# Designing a Binder Around an Exposed Tryptophan on a TIR Domain

The most distinctive feature of this site is a tryptophan on a helix of the target. It is broad, flat and aromatic, and a second tryptophan and a lysine sit close by in sequence. A binder here has to cover a greasy surface while dealing with the charge beside it.

The target is a TIR domain-containing protein from Bacteroidota. TIR domains are widespread signalling modules, and many bacterial ones take part in defence against phages. The binder is a 63-residue minibinder. Nothing here was measured: a model generated the interfaces, and a scoring step predicted the binding effects from them.

Target sequence: MEKYLSQKQLDKLYRREKRVLGKEGIEEKLNKSKSLSNSNFQNGSIFFSHSHLDKTIVSKIGLLFDKLDIELYVDWLDKSLPESTNIITATKIKDKIKSSNKFLFLATFHGLKSKWCNWELGIADSLKSHENLAILPIETRSGNWKGNEYLELYSEMRIESNNIDDLNADQIFIKNISGDSISLREWISL

Starting binder: MTLSEFLARADAIPPGSFTDEDQRFLAFLRELRASEVTDPPLVPAGLYVPREFFREVDARRAQ

Predicted structure:
């Protein structure tokens, strides 16, 4: 049965990886993912649009994608801060979105309310074919999730697993608005 | 709505109606407009930015 990725599943993944790697090991892995996202972005990767208020969720998604051997570009710069406007420009963000093969929008409460994230999605919509855009809905810890109009416009990421520990890239799907699905692994390669 | 149309509408609103974050967002978009030869759409279709931005501003002005 297809379902949304949840904060509870991400928390479970984090706890398991922390048990295996220890506190220092998991922190090194999270820092490596963060550093790679800020400095080593390659063409043909996924641009991951997210709110800076979701840093914890984003880190755990980074951990998941790293475990699945999926490269993800994550811009950790908080565009709402004054120093951000001196370091990164709208043109640089547009160019990064244009050069990325895929665009993925983190659909949390914070992401859906972020004028910056919504602007990035609008840029991606104007620059990319819709099959290269996807929404990543995140089910809250309380289990409440409300759709929005983006799910009627864009493909969405779904998972087909009851257990995050057994999840692999062939059990994560991109489902288009017609209801057709492909695996995340195939979606990235196209 | 084009980027120029959005910015023109924002220019008609007293600056005191904007938060500091709103002002930085507008400055960000003005830089983008200045760098583009043509007037790109701000939000192509089905996006919230023009609707929610001005709704929030109007709510603050109305109290």
């Amino acid at each position: 049965m297809e379902k949304y990725l949840s904060q509870k599943q991400l928390d479970k993944l984090y706890r398991r990886e922390k048990r295996v790697l220890g506190k220092e090991g998991i922190e090194e892995k999270l820092n490596k993912s963060k550093s790679l996202s800020n400095s080593n972005f390659q063409n043909g990767s996924i641009f991951f649009s997210h709110s800076h208020l979701d840093k914890t969720i984003v880190s755990k998604i980074g951990l998941l994608f790293d475990k699945l051997d999926i490269e993800l570009y994550v811009d950790w710069l908080d565009k709402s801060l004054p120093e951000s406007t001196n370091i990164i420009t709208a043109t640089k963000i547009k160019d990064k979105i244009k050069s990325s093969n895929k665009f993925l929008f983190l659909a949390t409460f914070h992401g859906l309310k972020s004028k910056w994230c919504n602007w990035e999605l609008g840029i991606a919509d104007s620059l990319k074919s819709h099959e290269n855009l996807a929404i990543l809905p995140i089910e809250t810890r309380s289990g409440n999730w409300k759709g929005n109009e983006y799910l009627e416009l864009y493909s969405e990421m779904r998972i087909e697993s009851n257990n995050i520990d057994d999840l692999n890239a062939d059990q994560i799907f991109i489902k288009n608005i017609s209801g057709d699905s492909i695996s995340l692994r195939e979606w990235i390669s196209l | 709505m084009t980027l120029s149309e959005f910015l023109a509408r924002a220019d008609a609103i007293p600056p005191g109606s904007f938060t500091d974050e709103d002002q930085r967002f507008l400055a960000f978009l003005r830089e983008l407009r200045a760098s583009e030869v043509t007037d790109p759409p701000l939000v192509p279709a089905g996006l919230y930015v023009p609707r929610e931005f001005f709704r929030e501003v109007d709510a603050r002005r109305a109290q």

The distinctive tryptophan is the target's Trp119; its neighbours are Trp116 and Lys115. In the starting model, the binder's second helix lies over them, with Phe25, Phe28, Leu29 and Leu32 all touching Trp119. On the same helix, Glu21 and Asp22 pair with the target's Lys115, and Arg24 reaches the loop at Ser80 and Pro82. The third helix adds further contacts, including Phe53 on Lys115.

Each design below changes the best binder so far, called the parent.

## F25Y

The F25Y variant is predicted to engage the target less strongly than the parent, so Phe25 stays. This residue is on the second helix, where its ring packs against the target's Lys115, Trp116 and Trp119. The model finds no reliable placement for the tyrosine. Since tyrosine keeps the aromatic ring, the likely problem is its added polar hydroxyl in a greasy contact.

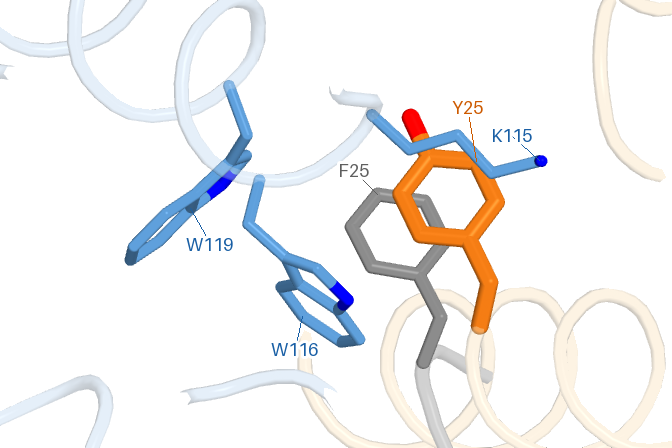
F25Y in close-up, with the old side chain gray, the new one orange, and the target's Lys115, Trp116 and Trp119 blue. Dashes in these pictures mark polar contacts in a single prediction; the text goes by what most predictions agree on, which may be fewer bonds.

## L32Q

As a variant of the parent, L32Q is predicted to be a stronger binder of the target, and it becomes the new parent. Leu32, also on the second helix, rests on the target's Ala90 and Trp119. Gln32 keeps both contacts and adds a hydrogen bond to Trp119. That extra polar interaction, gained without giving up the packing, may explain the improvement, even though the binder's Tyr48 loses its contact with the target's Tyr150.

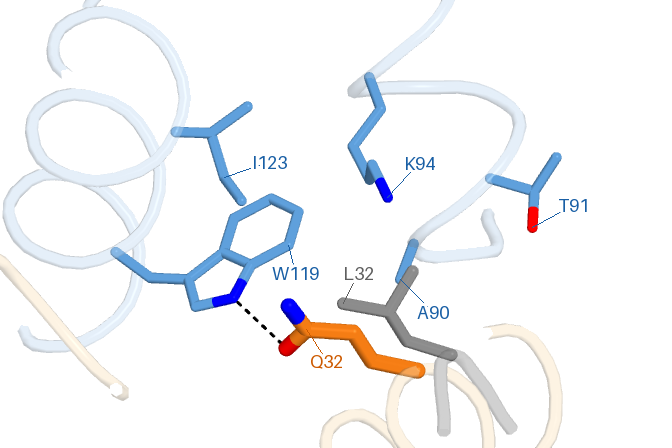
L32Q in close-up, with the target's Ala90, Thr91, Lys94, Trp119 and Ile123.

## E21K with G46W

For this binder, E21K and G46W together are predicted to hinder binding badly, and neither is kept. Glu21 packs on the target's Ser80 and Lys115 and hydrogen-bonds to Trp116. Gly46, on the third helix, makes only a marginal contact with Tyr150. Neither new side chain settles into a dependable position. Lysine at 21 would put a positive charge near the target's Lys115, a plausible source of repulsion, but the pair cannot show how much each swap costs.

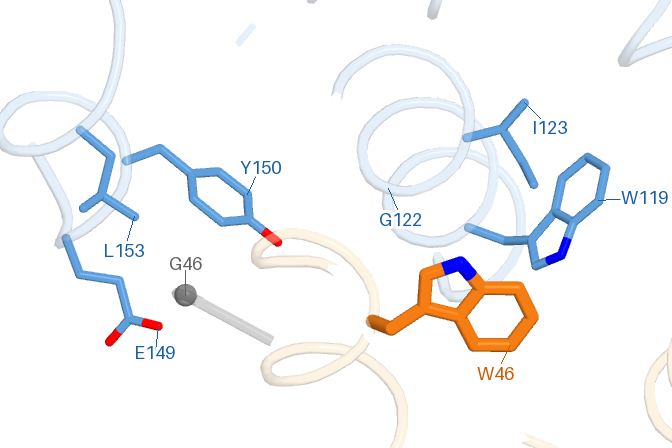
G46W, the variant laid onto the parent's pose, with the target's Trp119, Gly122, Ile123, Glu149, Tyr150 and Leu153.

## R24S with F25K

Carrying R24S and F25K, the binder is predicted to form a far weaker interaction with the target than the parent does, and both swaps are dropped. Arg24 hydrogen-bonds to the backbone of the target's Ser80 and packs on Leu81, Pro82 and Thr85, while Phe25 covers Lys115, Trp116 and Trp119. The replacements have no trustworthy placement. Serine is much shorter than arginine, and lysine swaps an aromatic ring for a positive charge beside Lys115. Either could contribute; the design does not separate them.

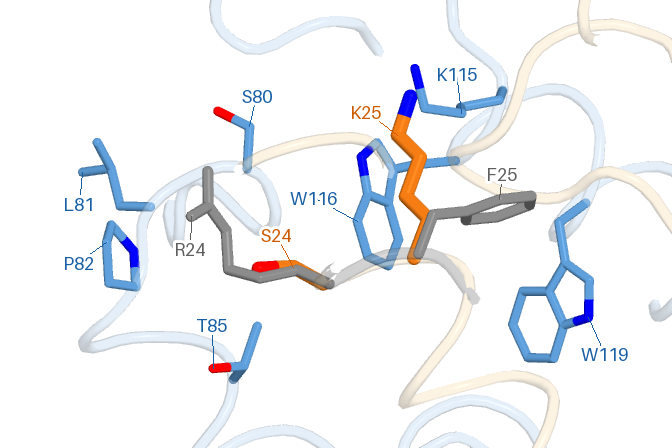
R24S and F25K, the variant laid onto the parent's pose, with the target's Ser80, Leu81, Pro82, Thr85, Lys115, Trp116 and Trp119.

## F53H

Following F53H, the binder–target complex shows severely impaired predicted binding, and Phe53 is retained. Phe53 sits on the third helix and packs on the target's Lys115. The model cannot place His53 with confidence. Histidine is still aromatic but more polar than phenylalanine, which may make it a poorer partner in this packing contact.

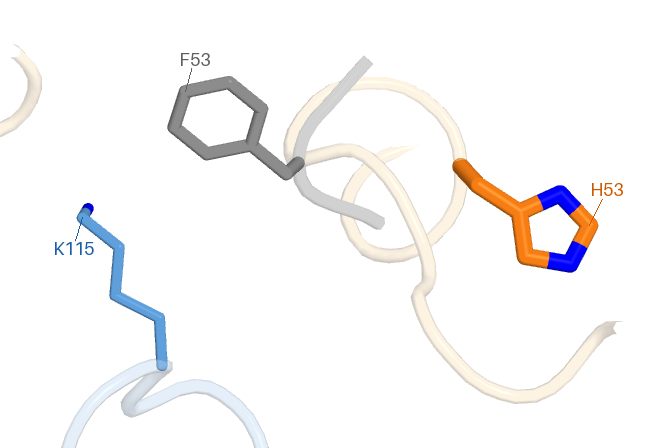
F53H, the variant laid onto the parent's pose, with the target's Lys115.

## E36M

Introducing E36M into the binder is predicted to lower its affinity for the target, so the parent is unchanged. Glu36 lies in the loop after the second helix and forms a salt bridge with the target's Lys94. Methionine has no charge to offer in return, and its position is uncertain in the model. Losing the opposite-charge pairing is the probable cost.

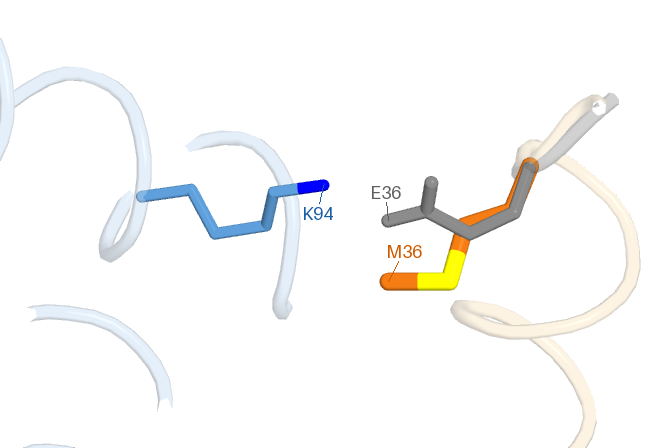
E36M, the variant laid onto the parent's pose, with the target's Lys94.

## E21A

The E21A variant is predicted to engage the target less strongly than the parent, and Glu21 remains. In the parent, this residue packs on the target's Ser80 and Lys115 and hydrogen-bonds to Trp116. Ala21 makes no lasting contact with the target. Alanine is small and uncharged, so it probably cannot replace either the reach or the polar interaction of glutamate.

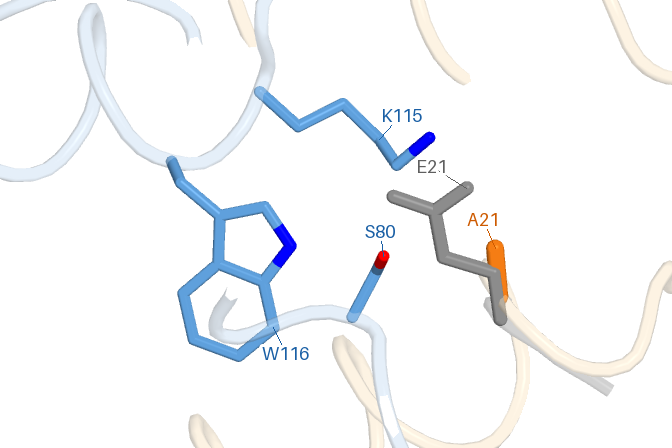
E21A in close-up, with the target's Ser80, Lys115 and Trp116.

## G46Q

As a variant of the parent, G46Q is predicted to be a far stronger binder of the target, and it becomes the new parent. Gly46 has no side chain and only grazes the target's Tyr150; Gln46 packs on Trp119 and Gly122. Elsewhere, the binder's Leu3 and Phe6, on the first helix, now touch Trp119, and Phe28 reaches Ile88. There are losses too: Glu21 gives up its hydrogen bond to Trp116, Asp22 its salt bridge with Lys115, and Arg24 its contact with Thr85. The added size at position 46 may help by filling space next to Trp119.

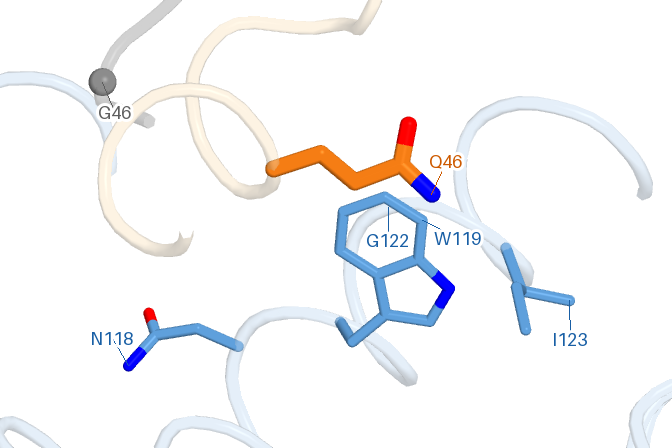
G46Q, the earlier binder laid onto the new pose, with the target's Asn118, Trp119, Gly122 and Ile123.

## F25I with L42E

For this binder, F25I and L42E together are predicted to hinder binding strongly, and neither is carried forward. Phe25 again packs on the target's Lys115, Trp116 and Trp119, while Leu42, in the loop before the third helix, touches Trp119. Neither replacement has a clear position. Isoleucine lacks an aromatic ring, and glutamate brings charge to a greasy contact, so both are plausible culprits, but their effects cannot be divided.

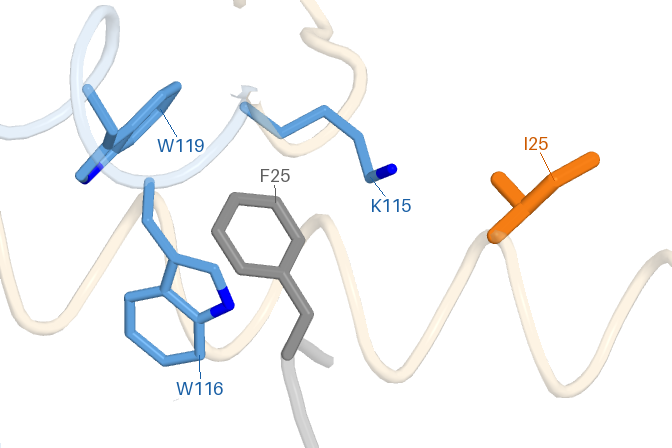
F25I, the variant laid onto the parent's pose, with the target's Lys115, Trp116 and Trp119.

## E31Q

Carrying E31Q, the binder is predicted to form a weaker interaction with the target than the parent does, so Glu31 stays for now. Glu31, on the second helix, packs on the target's Thr89 and hydrogen-bonds to the backbone of Ala90 and to Thr91. Gln31 keeps only the Thr89 packing. The two side chains are nearly the same size, so the loss of charge may be what weakens the hydrogen bonding.

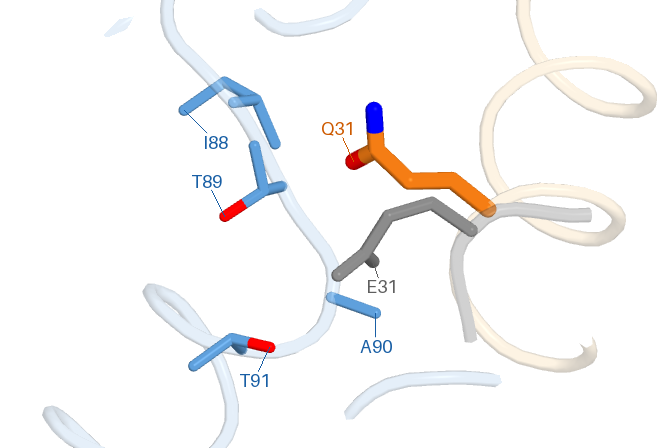
E31Q in close-up, with the target's Ile88, Thr89, Ala90 and Thr91.

## F25V

Following F25V, the binder–target complex shows severely impaired predicted binding, and Phe25 is kept. The phenylalanine's contacts with the target's Lys115, Trp116 and Trp119 are at stake once more, and the model gives no firm position for valine. This time the swap stands alone. Valine is smaller and not aromatic, so it probably leaves much of that surface uncovered.

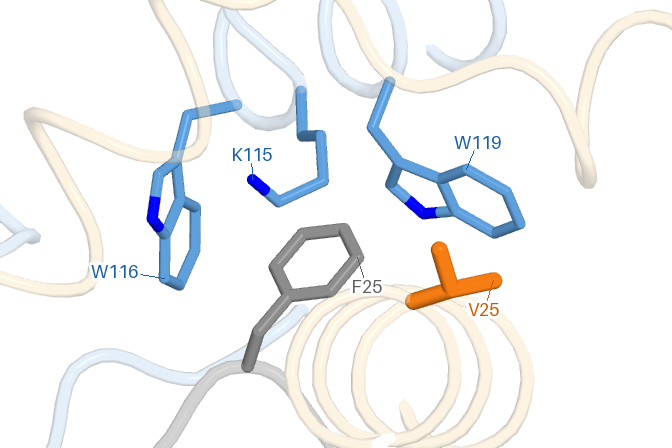
F25V, the variant laid onto the parent's pose, with the target's Lys115, Trp116 and Trp119.

## F6R

Introducing F6R into the binder is predicted to lower its affinity for the target sharply, and the swap is rejected. Phe6, on the first helix, packs on the target's Trp119; Arg6 has no stable contact with the target. Glu21 regains its salt bridge with Lys115 and its hydrogen bond to Trp116, and Arg24 touches Thr85, but Tyr48 loses Asn118. Those polar gains evidently do not compensate in the prediction, perhaps because a charged chain is a poor substitute for an aromatic one against Trp119.

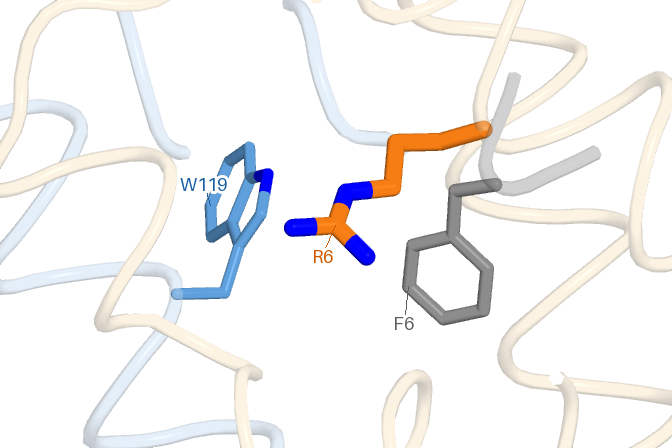
F6R in close-up, with the target's Trp119.

## R24L with V43L

The variant with R24L and V43L is predicted to engage the target about as strongly as the parent, which stays in place. Arg24 hydrogen-bonds to the backbone of the target's Ser80 and packs on Pro82, whereas Leu24 only brushes Lys79 and Leu81. Val43, in the loop before the third helix, packs on Gly122 and Asp125, and Leu43 does the same. The contacts lost at 24 may matter little, or V43L may offset them; the pair leaves both possibilities open.

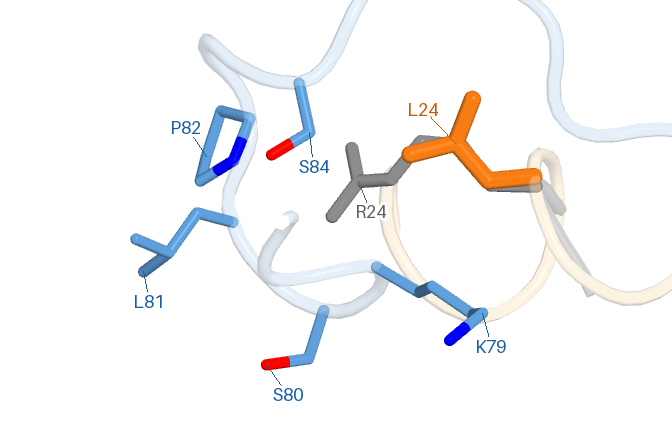
R24L in close-up, with the target's Lys79, Ser80, Leu81, Pro82 and Ser84.

## V37A

As a variant of the parent, V37A is predicted to be a much weaker binder of the target, and Val37 is retained. This loop residue has no steady contact with the target, as valine or as alanine. Glu21 even regains its contacts with Lys115 and Trp116, while Glu31 loses its packing on Thr89. These changes do not account for so large a drop.

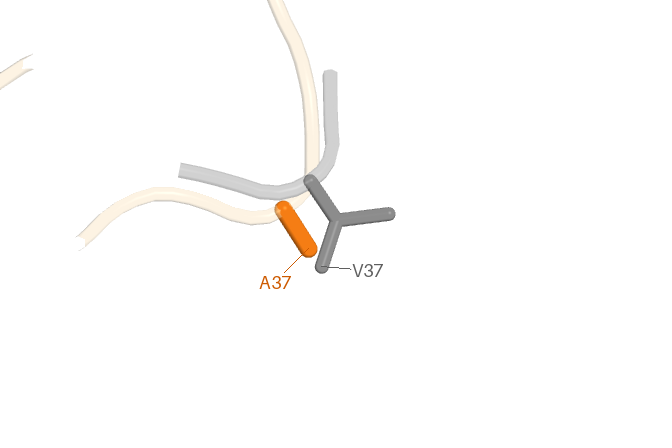
V37A in close-up, with no target residue near enough to be drawn.

## Q46E

For this binder, Q46E is predicted to hinder binding severely, and Gln46 remains. Gln46 packs on the target's Trp119 and Gly122, while Glu46 has no settled contact, and the whole pose shifts. Leu3, Phe6 and Phe25 all lose Trp119, though Asp22 regains its salt bridge with Lys115. Glutamate is close to glutamine in size, so its negative charge is the likelier problem.

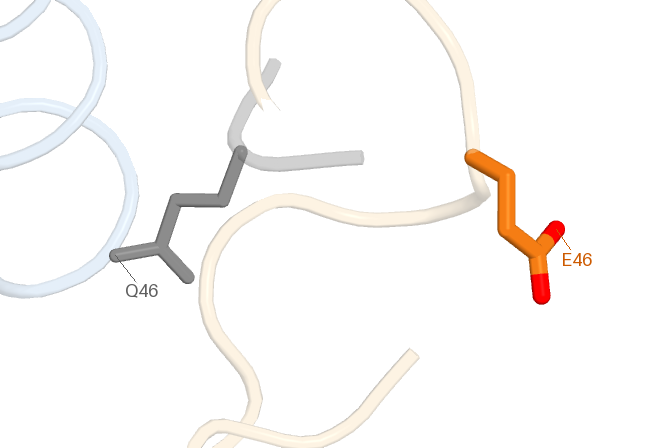
Q46E, the earlier binder laid onto the new pose, with no target residue near enough to be drawn.

## E31Q with P50A

Carrying E31Q and P50A, the binder is predicted to form a stronger interaction with the target than the parent does, and both swaps are adopted. Here Gln31 keeps its packing on the target's Thr89 and its hydrogen bond to the backbone of Ala90, losing only the one to Thr91. Position 50, on the third helix, has no steady contact before or after. Glu36 also gains packing on Lys94. E31Q alone was predicted to weaken this same parent, so the gain seems to depend on P50A, by itself or in combination, but the contacts do not show how.

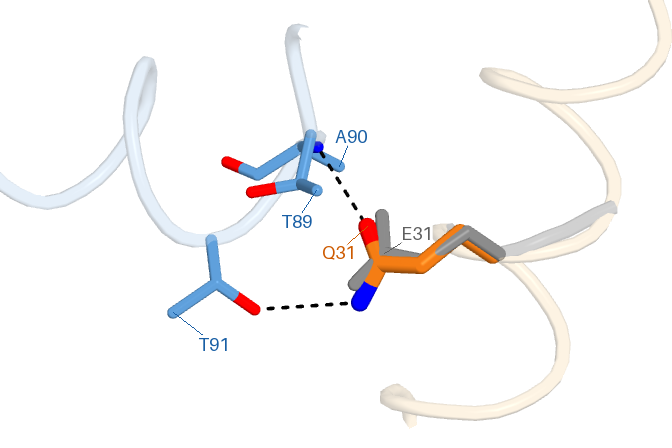
E31Q in close-up, with the target's Thr89, Ala90 and Thr91.

## The best design

The overall best binder combines L32Q, G46Q, E31Q and P50A, and is predicted to bind far more strongly than the starting design.

Final binder: MTLSEFLARADAIPPGSFTDEDQRFLAFLRQQRASEVTDPPLVPAQLYVAREFFREVDARRAQ

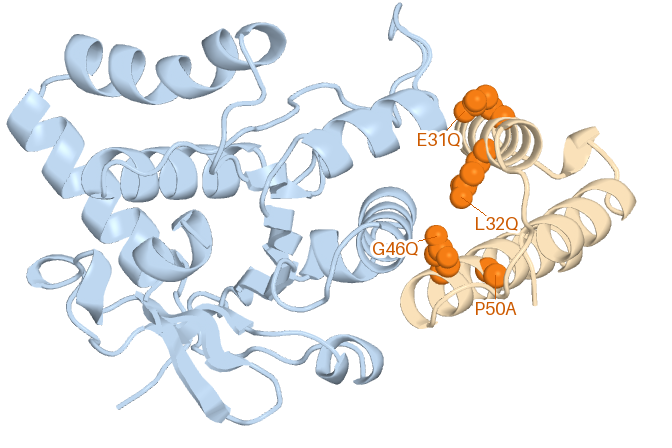
The whole final complex, with the target pale blue, the binder pale orange, and the side chains that differ from the start shown as orange spheres.

## What this target wants from a binder

The predictions favor a binder built around the target's Trp119. Position 25 needs phenylalanine: tyrosine and valine are each predicted to cost binding, and lysine and isoleucine fail in paired designs. Position 6 favors phenylalanine over arginine, and position 53 favors phenylalanine over histidine.

Polar side chains also have a place beside Trp119, provided they are neutral. Glutamine is favored at 32, where it packs and hydrogen-bonds, and at 46, where both glycine and glutamate are predicted to do worse. Tryptophan at 46 was tried only alongside E21K, so its own effect is unknown.

At the edges, charge should complement the target's lysines. Glutamate at 36 suits Lys94. Glutamate at 21 helped in an early parent, but its contacts are absent from the final model, so its value there is less certain. Glutamine at 31 is favored only together with alanine at 50. Arginine at 24 may be replaceable, since leucine there was neutral alongside V43L.

What to avoid is charge or lost aromatic surface against Trp119, and casual trimming of Val37, which matters in the predictions for reasons the contacts do not reveal. Phe28, Leu29 and Val49 also touch key target residues in the final model, but no swap tested them.